The nanobody covered a mixed surface on its target, a GAF domain-containing protein from Actinomycetota. A glutamate-rich turn and its flanking strands lay beside a patch of aliphatic and aromatic side chains, and a loop near the C terminus added two tryptophans. All structures and outcomes here were computed, so each verdict on binding is a forecast from a modelled interface, not a measurement.

Target sequence: MRACGLEALERILSDDGEPDDVLRSAVGALAEEPALVWAGVAFLEENELELGPQAGEPDEARRRRFPIVYNGSPVGELWVDGDSDSDFLAHVADLLSTHVLIGWDTRGERWDP

Starting nanobody: EVQLVESGGGLVQPGGSLRLSCAASGFEDFSALQIGWVRRAPGKGEELVARIFIKVRFTSYADSVKGRFTISADISKNTAYLQMNSLRVEDTAVYYCARATRYSGGGYYYLDYWGQGTLVTVSS

Structure prediction before any mutation:
């Protein structure tokens, strides 16, 4: 039984696609892990966390949170519902840090409030 | 209550420099903000030229200004800055600072609390 492994997530995170699309693919892959039922990424907005991309069927009673850190400062959290290995999930959170930040780069696309 | 106010625009020759300021007031925690500088030239759309997540000191730049513009912030003064060097005629625009936030559930960014804008004119 081999579900989403670290190598599969590294391939998703190395994709040249839009950063938010990459994040959505990553949480989708995590939600397909046998030990997980849901995954999400929360962004730090003015000292509060705001849930963004997510996938799967939430079960808040089983929620675990892993800090996403850039340059020693928290920038968000990886949230999962389920019992997957903590060292694996912490490493995934570490891999997400630049994608959480780069998702602000419009690359010339217009903001449309 | 909350307010962002730009200053520092003006007339400058090509190759010159200007420093724009974005003074913030009314925000609960300036260091937690993400600030974007946006420019608008006549007949053109908006361009996000630089962005800073102040607390973590993350910066990003449009390709058109990389190497020439530097965004920074002074938390003690509640002020963000845009240092513009090696200015070109095509940098002529009204420059705005705004708070940048992520649109919930999507990949789009929302800018609010726009300042009034400051005009930068680059000409001989």
């Amino acid at each position: 039984m081999r579900a989403c492994g670290l190598e599969a997530l590294e391939r998703i995170l190395s994709d040249d696609g839009e950063p938010d699309d990459v994040l959505r693919s990553a949480v989708g892959a995590l939600a397909e892990e046998p030990a997980l039922v849901w995954a999400g990424v929360a962004f730090l907005e003015e000292n509060e966390l705001e849930l963004g991309p997510q996938a799967g069927e939430p079960d808040e009673a089983r929620r675990r949170r892993f800090p996403i850190v850039y340059n020693g400062s928290p920038v968000g959290e990886l949230w999962v519902d389920g019992d997957s290995d903590s060292d694996f999930l912490a490493h995934v959170a570490d891999l997400l840090s630049t994608h959480v930040l780069i998702g602000w780069d419009t690359r010339g696309e217009r903001w449309d409030p | 209550e909350v307010q962002l106010v730009e200053s520092g625009g003006g007339l400058v020759q090509p190759g010159g420099s200007l420093r724009l300021s974005c003074a913030a007031s009314g925000f609960e925690d300036f260091s937690a903000l993400q600030i974007g500088w946006v420019r608008r030239a006549p007949g053109k759309g908006e361009e996000l030229v630089a962005r800073i997540f102040i607390k973590v000191r993350f910066t990003s730049y449009a390709d058109s200004v990389k190497g020439r513009f530097t965004i920074s912030a002074d938390i003690s003064k509640n002020t963000a800055y845009l240092q513009m060097n090696s200015l070109r005629v095509e940098d002529t625009a009204v420059y705005y600072c705004a708070r940048a936030t992520r649109y919930s559930g999507g990949g789009y960014y929302y800018l609010d609390y726009w300042g009034q804008g400051t005009l930068v004119t680059v000409s001989s």

Numbering runs sequentially along each chain, without an antibody scheme. Residues belong to the binder unless marked as the target's. Each variant was compared with its parent, the best design up to that point.

## Variant 1: R102W+G106P

Both replacements fell in CDR3. R102 lay against target F43 and made hydrogen bonds with target E45 and V100, while G106 grazed target D20 and R24. The pair was predicted to be harmful, and the starting design remained the parent. No reliable pose emerged. Tryptophan may have been unable to mimic arginine's flexible, hydrogen-bonding side chain, or proline may have constrained the loop.

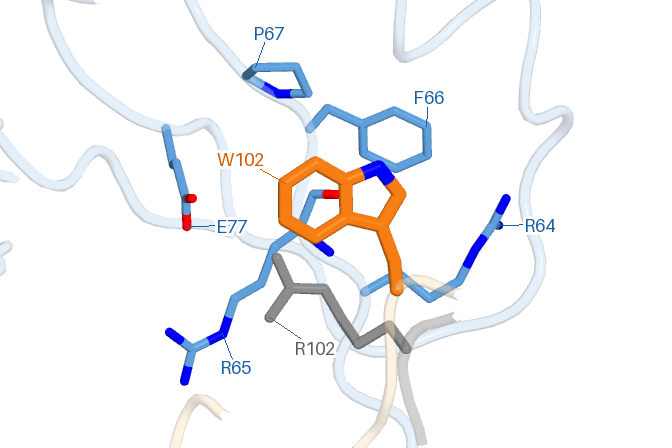
R102W with the parent overlaid on the new pose, showing the old side chain in gray, the new in orange, and target R64, R65, F66, P67 and E77 in blue. Each close-up shows one of several predicted models, with close polar atoms joined by dashes; the text follows the consensus of the predictions, so the two can differ.

## Variant 2: G106E+L111Y

In CDR3, G106 sat at the fringe of target D20 and R24, and L111 only brushed target W111. Replacing them was predicted to be harmful, and neither change was kept. The variant could not be placed with confidence, and such faint original contacts did not explain the loss.

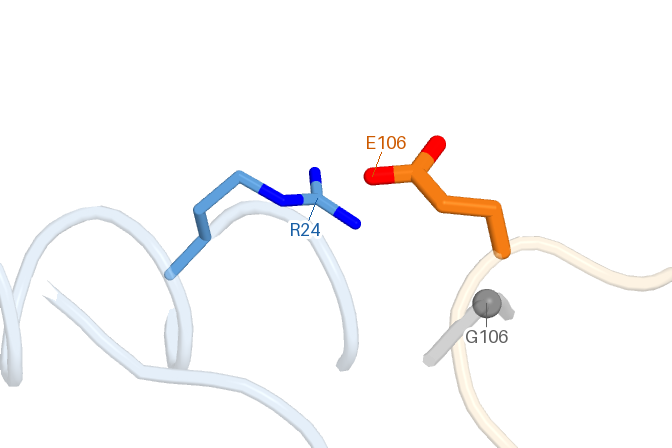
G106E beside target R24.

## Variant 3: D29Q+V56M

D29 in CDR1 was hydrogen-bonded to target N47, and V56 in CDR2 nestled among target Y70, S73 and V75. This combination, predicted to be harmful, was dropped. Its contacts were uncertain. Both side chains had grown longer, which could have misaligned the hydrogen bond or crowded the site occupied by valine.

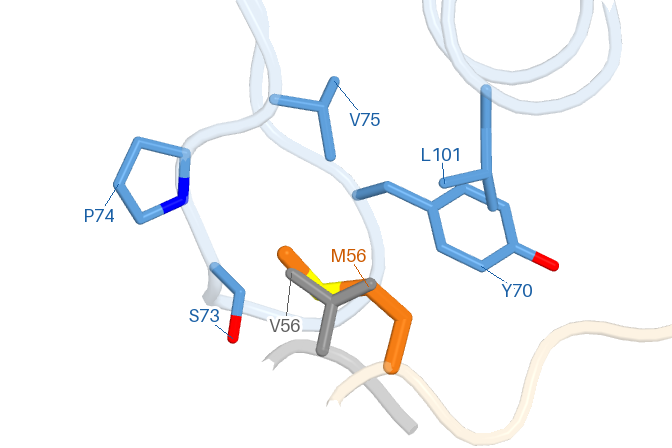
V56M with target Y70, S73, P74, V75 and L101.

## Variant 4: R99Q

R99, at the beginning of CDR3, rested on target E46 and formed a salt bridge with it. Glutamine was predicted to be harmful here, so arginine stayed. Although the new pose was unreliable, the single replacement suggested a role for the ion pair: glutamine can donate hydrogen bonds to a carboxylate, but it lacks arginine's charge and reach.

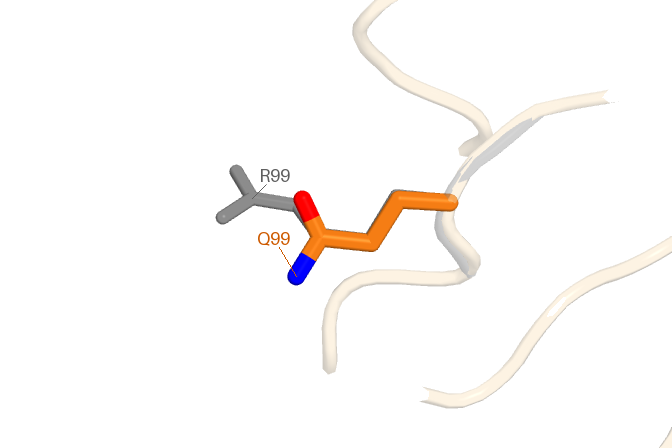
R99Q, with the parent overlaid on the new pose.

## Variant 5: V56K+T101V

V56 made close contact with target Y70, S73 and V75, whereas T101 in CDR3 scarcely reached target E45. Together the replacements were predicted to be harmful and were discarded. No dependable arrangement was found. A long, charged lysine may have suited the valine site poorly, though the loss of threonine's hydroxyl could also have mattered.

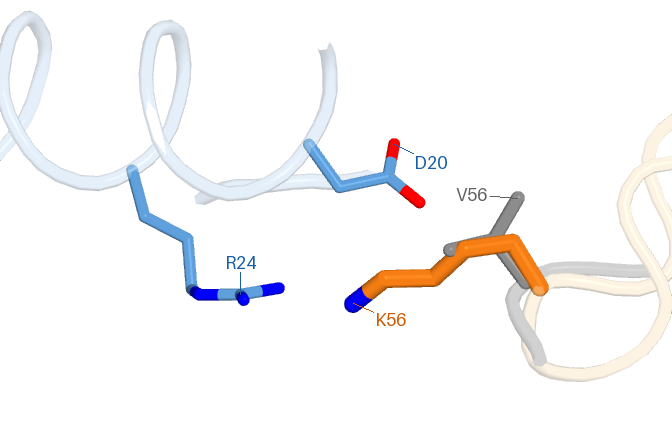
V56K with target D20 and R24, the parent overlaid on the new pose.

## Variant 6: Q34L

Q34 in CDR1 shared a hydrogen bond with target W104. The change to leucine was predicted to be harmful, and the parent was retained. The resulting contacts could not be trusted. Leucine is close to glutamine in size but has no polar group, so the loss of hydrogen bonding was a plausible cause.

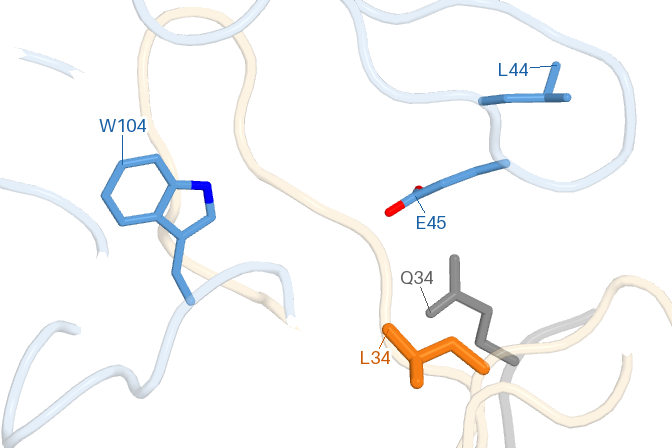
Q34L with target L44, E45 and W104.

## Variant 7: G106N

G106, in glancing contact with target D20 and R24, was now replaced alone. Asparagine was predicted to be harmless but brought no gain, and glycine was kept. The new residue skimmed the same two target side chains. This position apparently had room for a small polar group without giving it a firm partner.

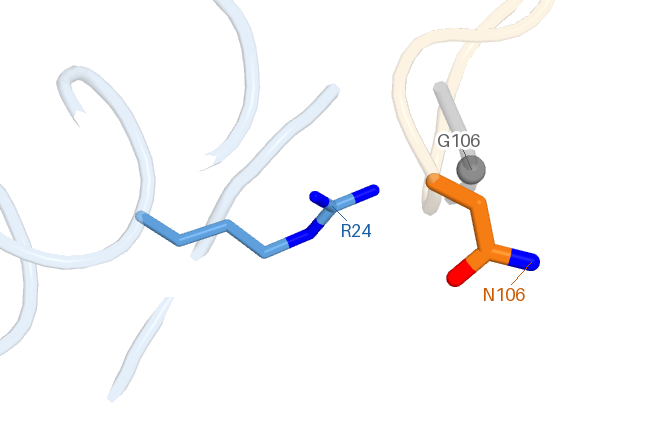
G106N beside target R24.

## Variant 8: A100W

The small CDR3 residue A100 lay against target W104. Tryptophan in its place was predicted to be harmful and was not adopted. The complex had no well-defined pose. Where a methyl group already reached the target, an indole ring probably demanded more space than was available.

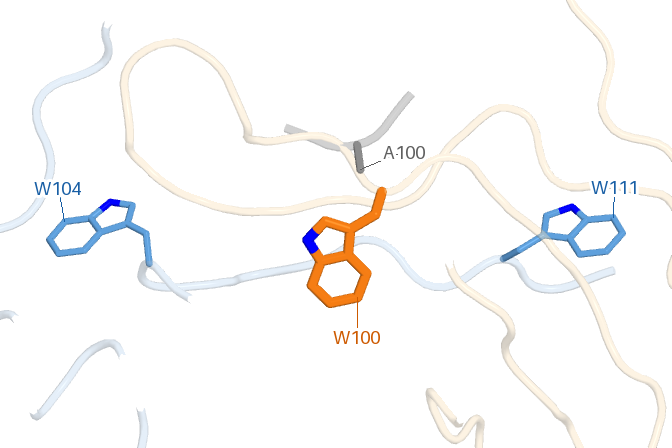
A100W with target W104 and W111.

## Variant 9: F58L+A100V

F58 in CDR2 covered target Y70, L101 and I102, and A100 met target W104. The variant was predicted to be harmful, leaving the parent unchanged. Its geometry remained unresolved. Since both positions stayed hydrophobic, shape was the likelier problem: leucine lacks phenylalanine's broad face, and valine, like tryptophan before it, may have crowded position 100.

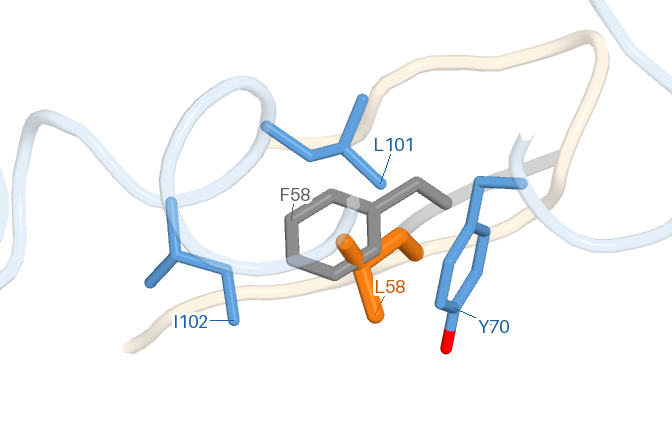
F58L with target Y70, L101 and I102.

## Variant 10: L33A+V56N

L33 in CDR1 leaned on target E46, and V56 on target Y70, S73 and V75. These replacements were predicted to be harmful and were set aside. No convincing pose resulted. Each reduced nonpolar surface, one by truncation and the other by introducing an amide, so either might have loosened the packing.

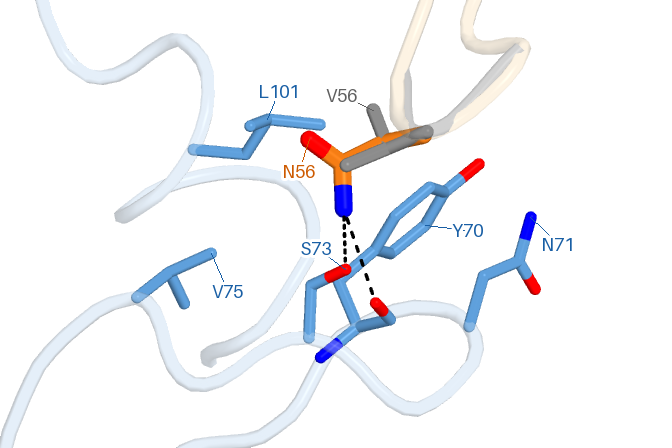
V56N with target Y70, N71, S73, V75 and L101, the parent overlaid on the new pose.

## Variant 11: A32S+S104T

A32 in CDR1 abutted target E46, while S104 in CDR3 lightly touched target L51. Adding a hydroxyl to the first and a methyl group to the second was predicted to be harmful, so the starting design remained the parent. Without a trustworthy pose, the contacts offered no clear reason why such modest changes mattered.

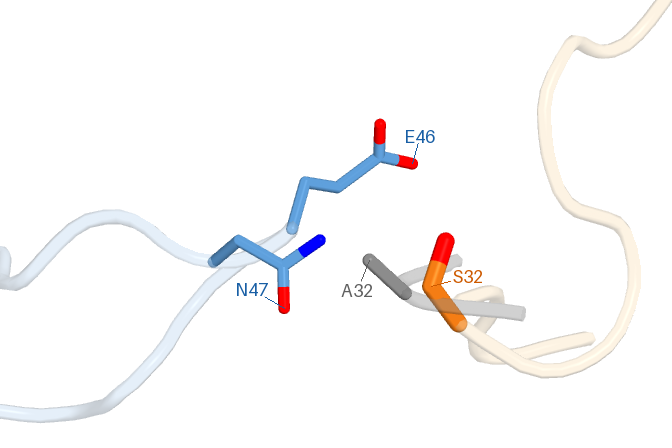
A32S with target E46 and N47.

## Variant 12: Y108W+Y110M

Of these two CDR3 tyrosines, Y108 just reached target D20 and Y110 rested against target P113. The double replacement was predicted to be helpful, and this variant became the parent. W108 now lay against target E109, while M110 made only marginal contact with target R110. The larger ring may have engaged the target's C-terminal loop better, but neither replacement was tested alone.

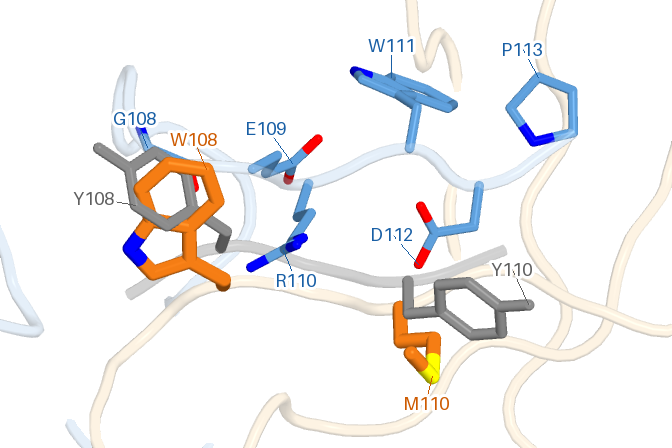
Y108W+Y110M with the target segment from G108 to P113.

## Variant 13: A100I+R102L

In the new parent, A100 brushed target E45. R102 formed a salt bridge with target D20, lay across target F43 and E45, and hydrogen-bonded to the latter through its own backbone. The pair was predicted to be severely harmful and was rejected. New contacts could not be assigned reliably. Leucine could not preserve the salt bridge, and isoleucine again enlarged position 100, so either or both may have contributed.

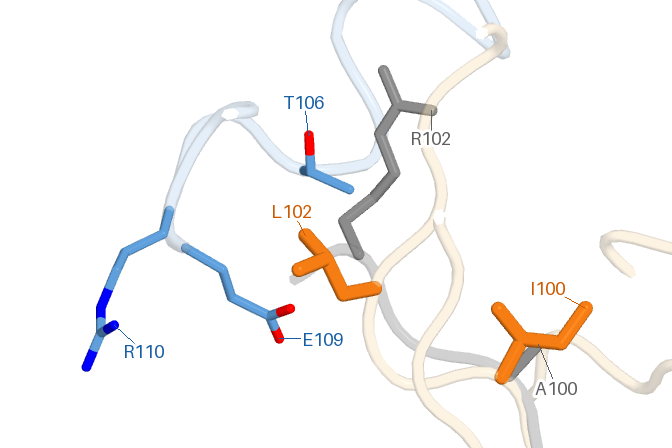
A100I+R102L with target T106, E109 and R110, the parent overlaid on the new pose.

## Variant 14: T101R

T101 had only slight contact with target E45 and E46. Arginine was predicted to be helpful and was carried forward. It extended along target E45 and formed a salt bridge with target E46, suggesting that the acidic turn could use another long, positive side chain.

The pose also shifted. Hydrogen bonds appeared from Q34 to target E45, from R51 in CDR2 to the backbone of target I102, and from R102 to the backbone of target L44. Meanwhile V56 lost its packing with target V75, F58 with target Y70, and the G107 backbone gave up a hydrogen bond to target D20.

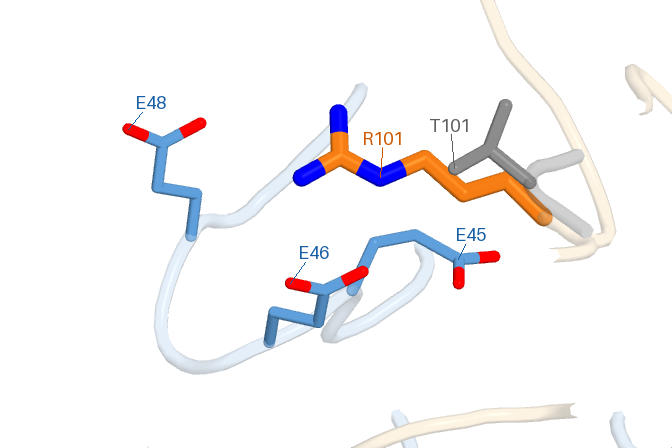
T101R with target E45, E46 and E48.

## Variant 15: R99G+Y109E

R99 still paired with target E46, and Y109 in CDR3 sat against target I102, W104 and W111. Changing both was predicted to be very harmful, and the parent stood. No credible pose was obtained. The variant removed a salt bridge and exchanged an aromatic ring for a carboxylate near hydrophobic residues. Either could have been costly, and both made the binder more negative opposite an acidic surface.

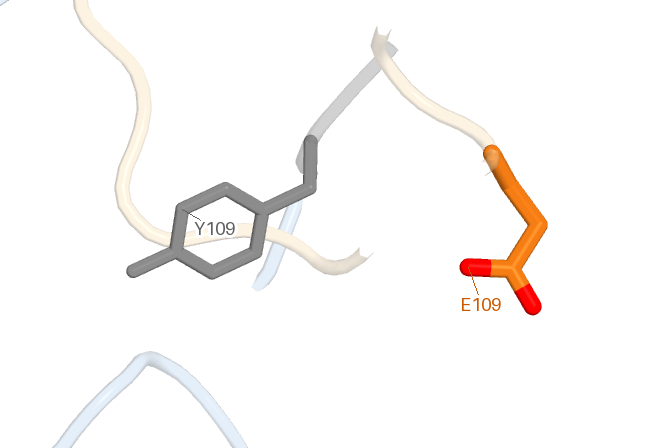
Y109E, with the parent overlaid on the new pose.

## Variant 16: G107T+M110Y

Neither G107 nor M110 had a persistent target contact in the parent. Introducing threonine and restoring tyrosine at these CDR3 positions was predicted to be helpful, and both were kept. T107 hydrogen-bonded to target D20 and fitted against target D20, F43 and P53, while Y110 merely grazed target R107 and E109. Threonine's hydroxyl and methyl groups plausibly suited this partly polar, partly nonpolar site, although its effect was not isolated.

As the pose moved, V56 regained target V75, F58 regained target Y70, and R51 bonded to the backbone of target G103. The hydrogen bonds that Q34, R51 and R102 had gained in variant 14 disappeared.

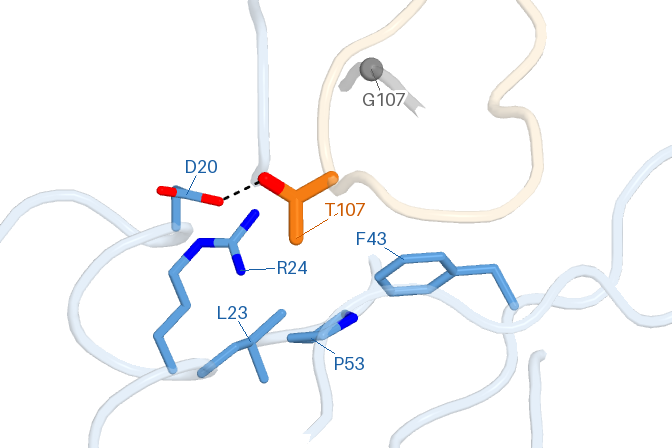
G107T with target D20, L23, R24, F43 and P53, the parent overlaid on the new pose.

## Variant 17: A50V+V56S

The framework residue A50 lay at the edge of target W104, and V56 again sat among target Y70, S73 and V75. The combination was predicted to be harmful and was not retained. V50 had no lasting target contact, and S56 made a backbone hydrogen bond to target N71 in place of valine's packing.

In the shifted pose, L48 met target W111 and Y109 met target W104, but hydrogen bonds were lost from R51, K55 and S104 to target G103, N47 and E50, respectively. Poorer packing at position 56 was a reasonable explanation, though A50V could have shared the blame.

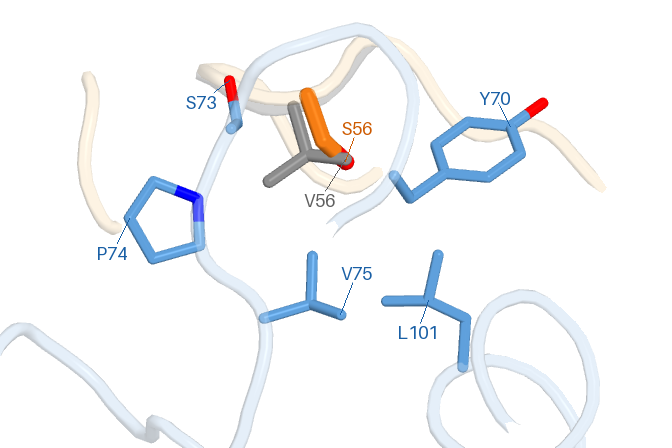
V56S with target Y70, S73, P74, V75 and L101.

## The resulting interface

Variant 16 was the best design overall, with a predicted interface far better than the starting one, though modelled with only moderate confidence. Because position 110 had returned to tyrosine, its net replacements were T101R+G107T+Y108W.

Final nanobody: EVQLVESGGGLVQPGGSLRLSCAASGFEDFSALQIGWVRRAPGKGEELVARIFIKVRFTSYADSVKGRFTISADISKNTAYLQMNSLRVEDTAVYYCARARRYSGGTWYYLDYWGQGTLVTVSS

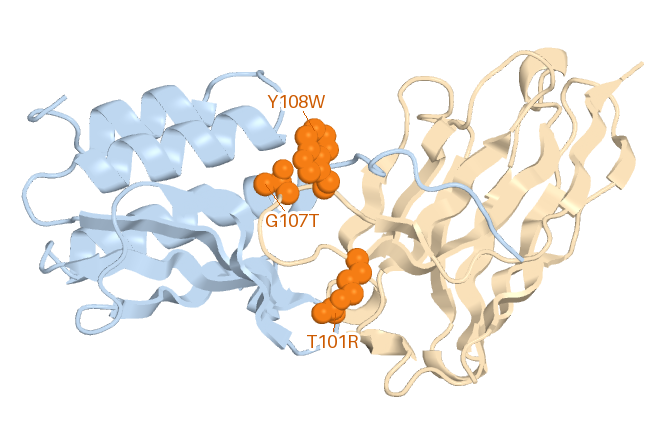
The whole final complex, with the target in pale blue, the binder in pale orange, and side chains that differ from the start as orange spheres.

Opposite the target's glutamates, the predictions favored long, positive side chains. In the final model, R99 paired with target E46, R101 with target E48 and E50, and R102 with target E45. A32 and L33 flanked target E46, while D29 and K55 hydrogen-bonded to target N47.

Over the nonpolar patch, they favored a compact V56 and the rings of F53 and F58, which together covered target Y70, V75, L101 and I102, with R51 bonding to the nearby target backbone. The preferred CDR3 also placed a small, hydroxyl-bearing T107 by target D20 and F43, and aromatic W108 and Y109 along the target's C-terminal loop.

The predictions argued against neutralizing R99, making Q34 nonpolar or putting a bulky residue at position 100, each supported by a single replacement. They also disfavored replacing V56, F58, R102 or Y109, although that evidence came only from paired changes.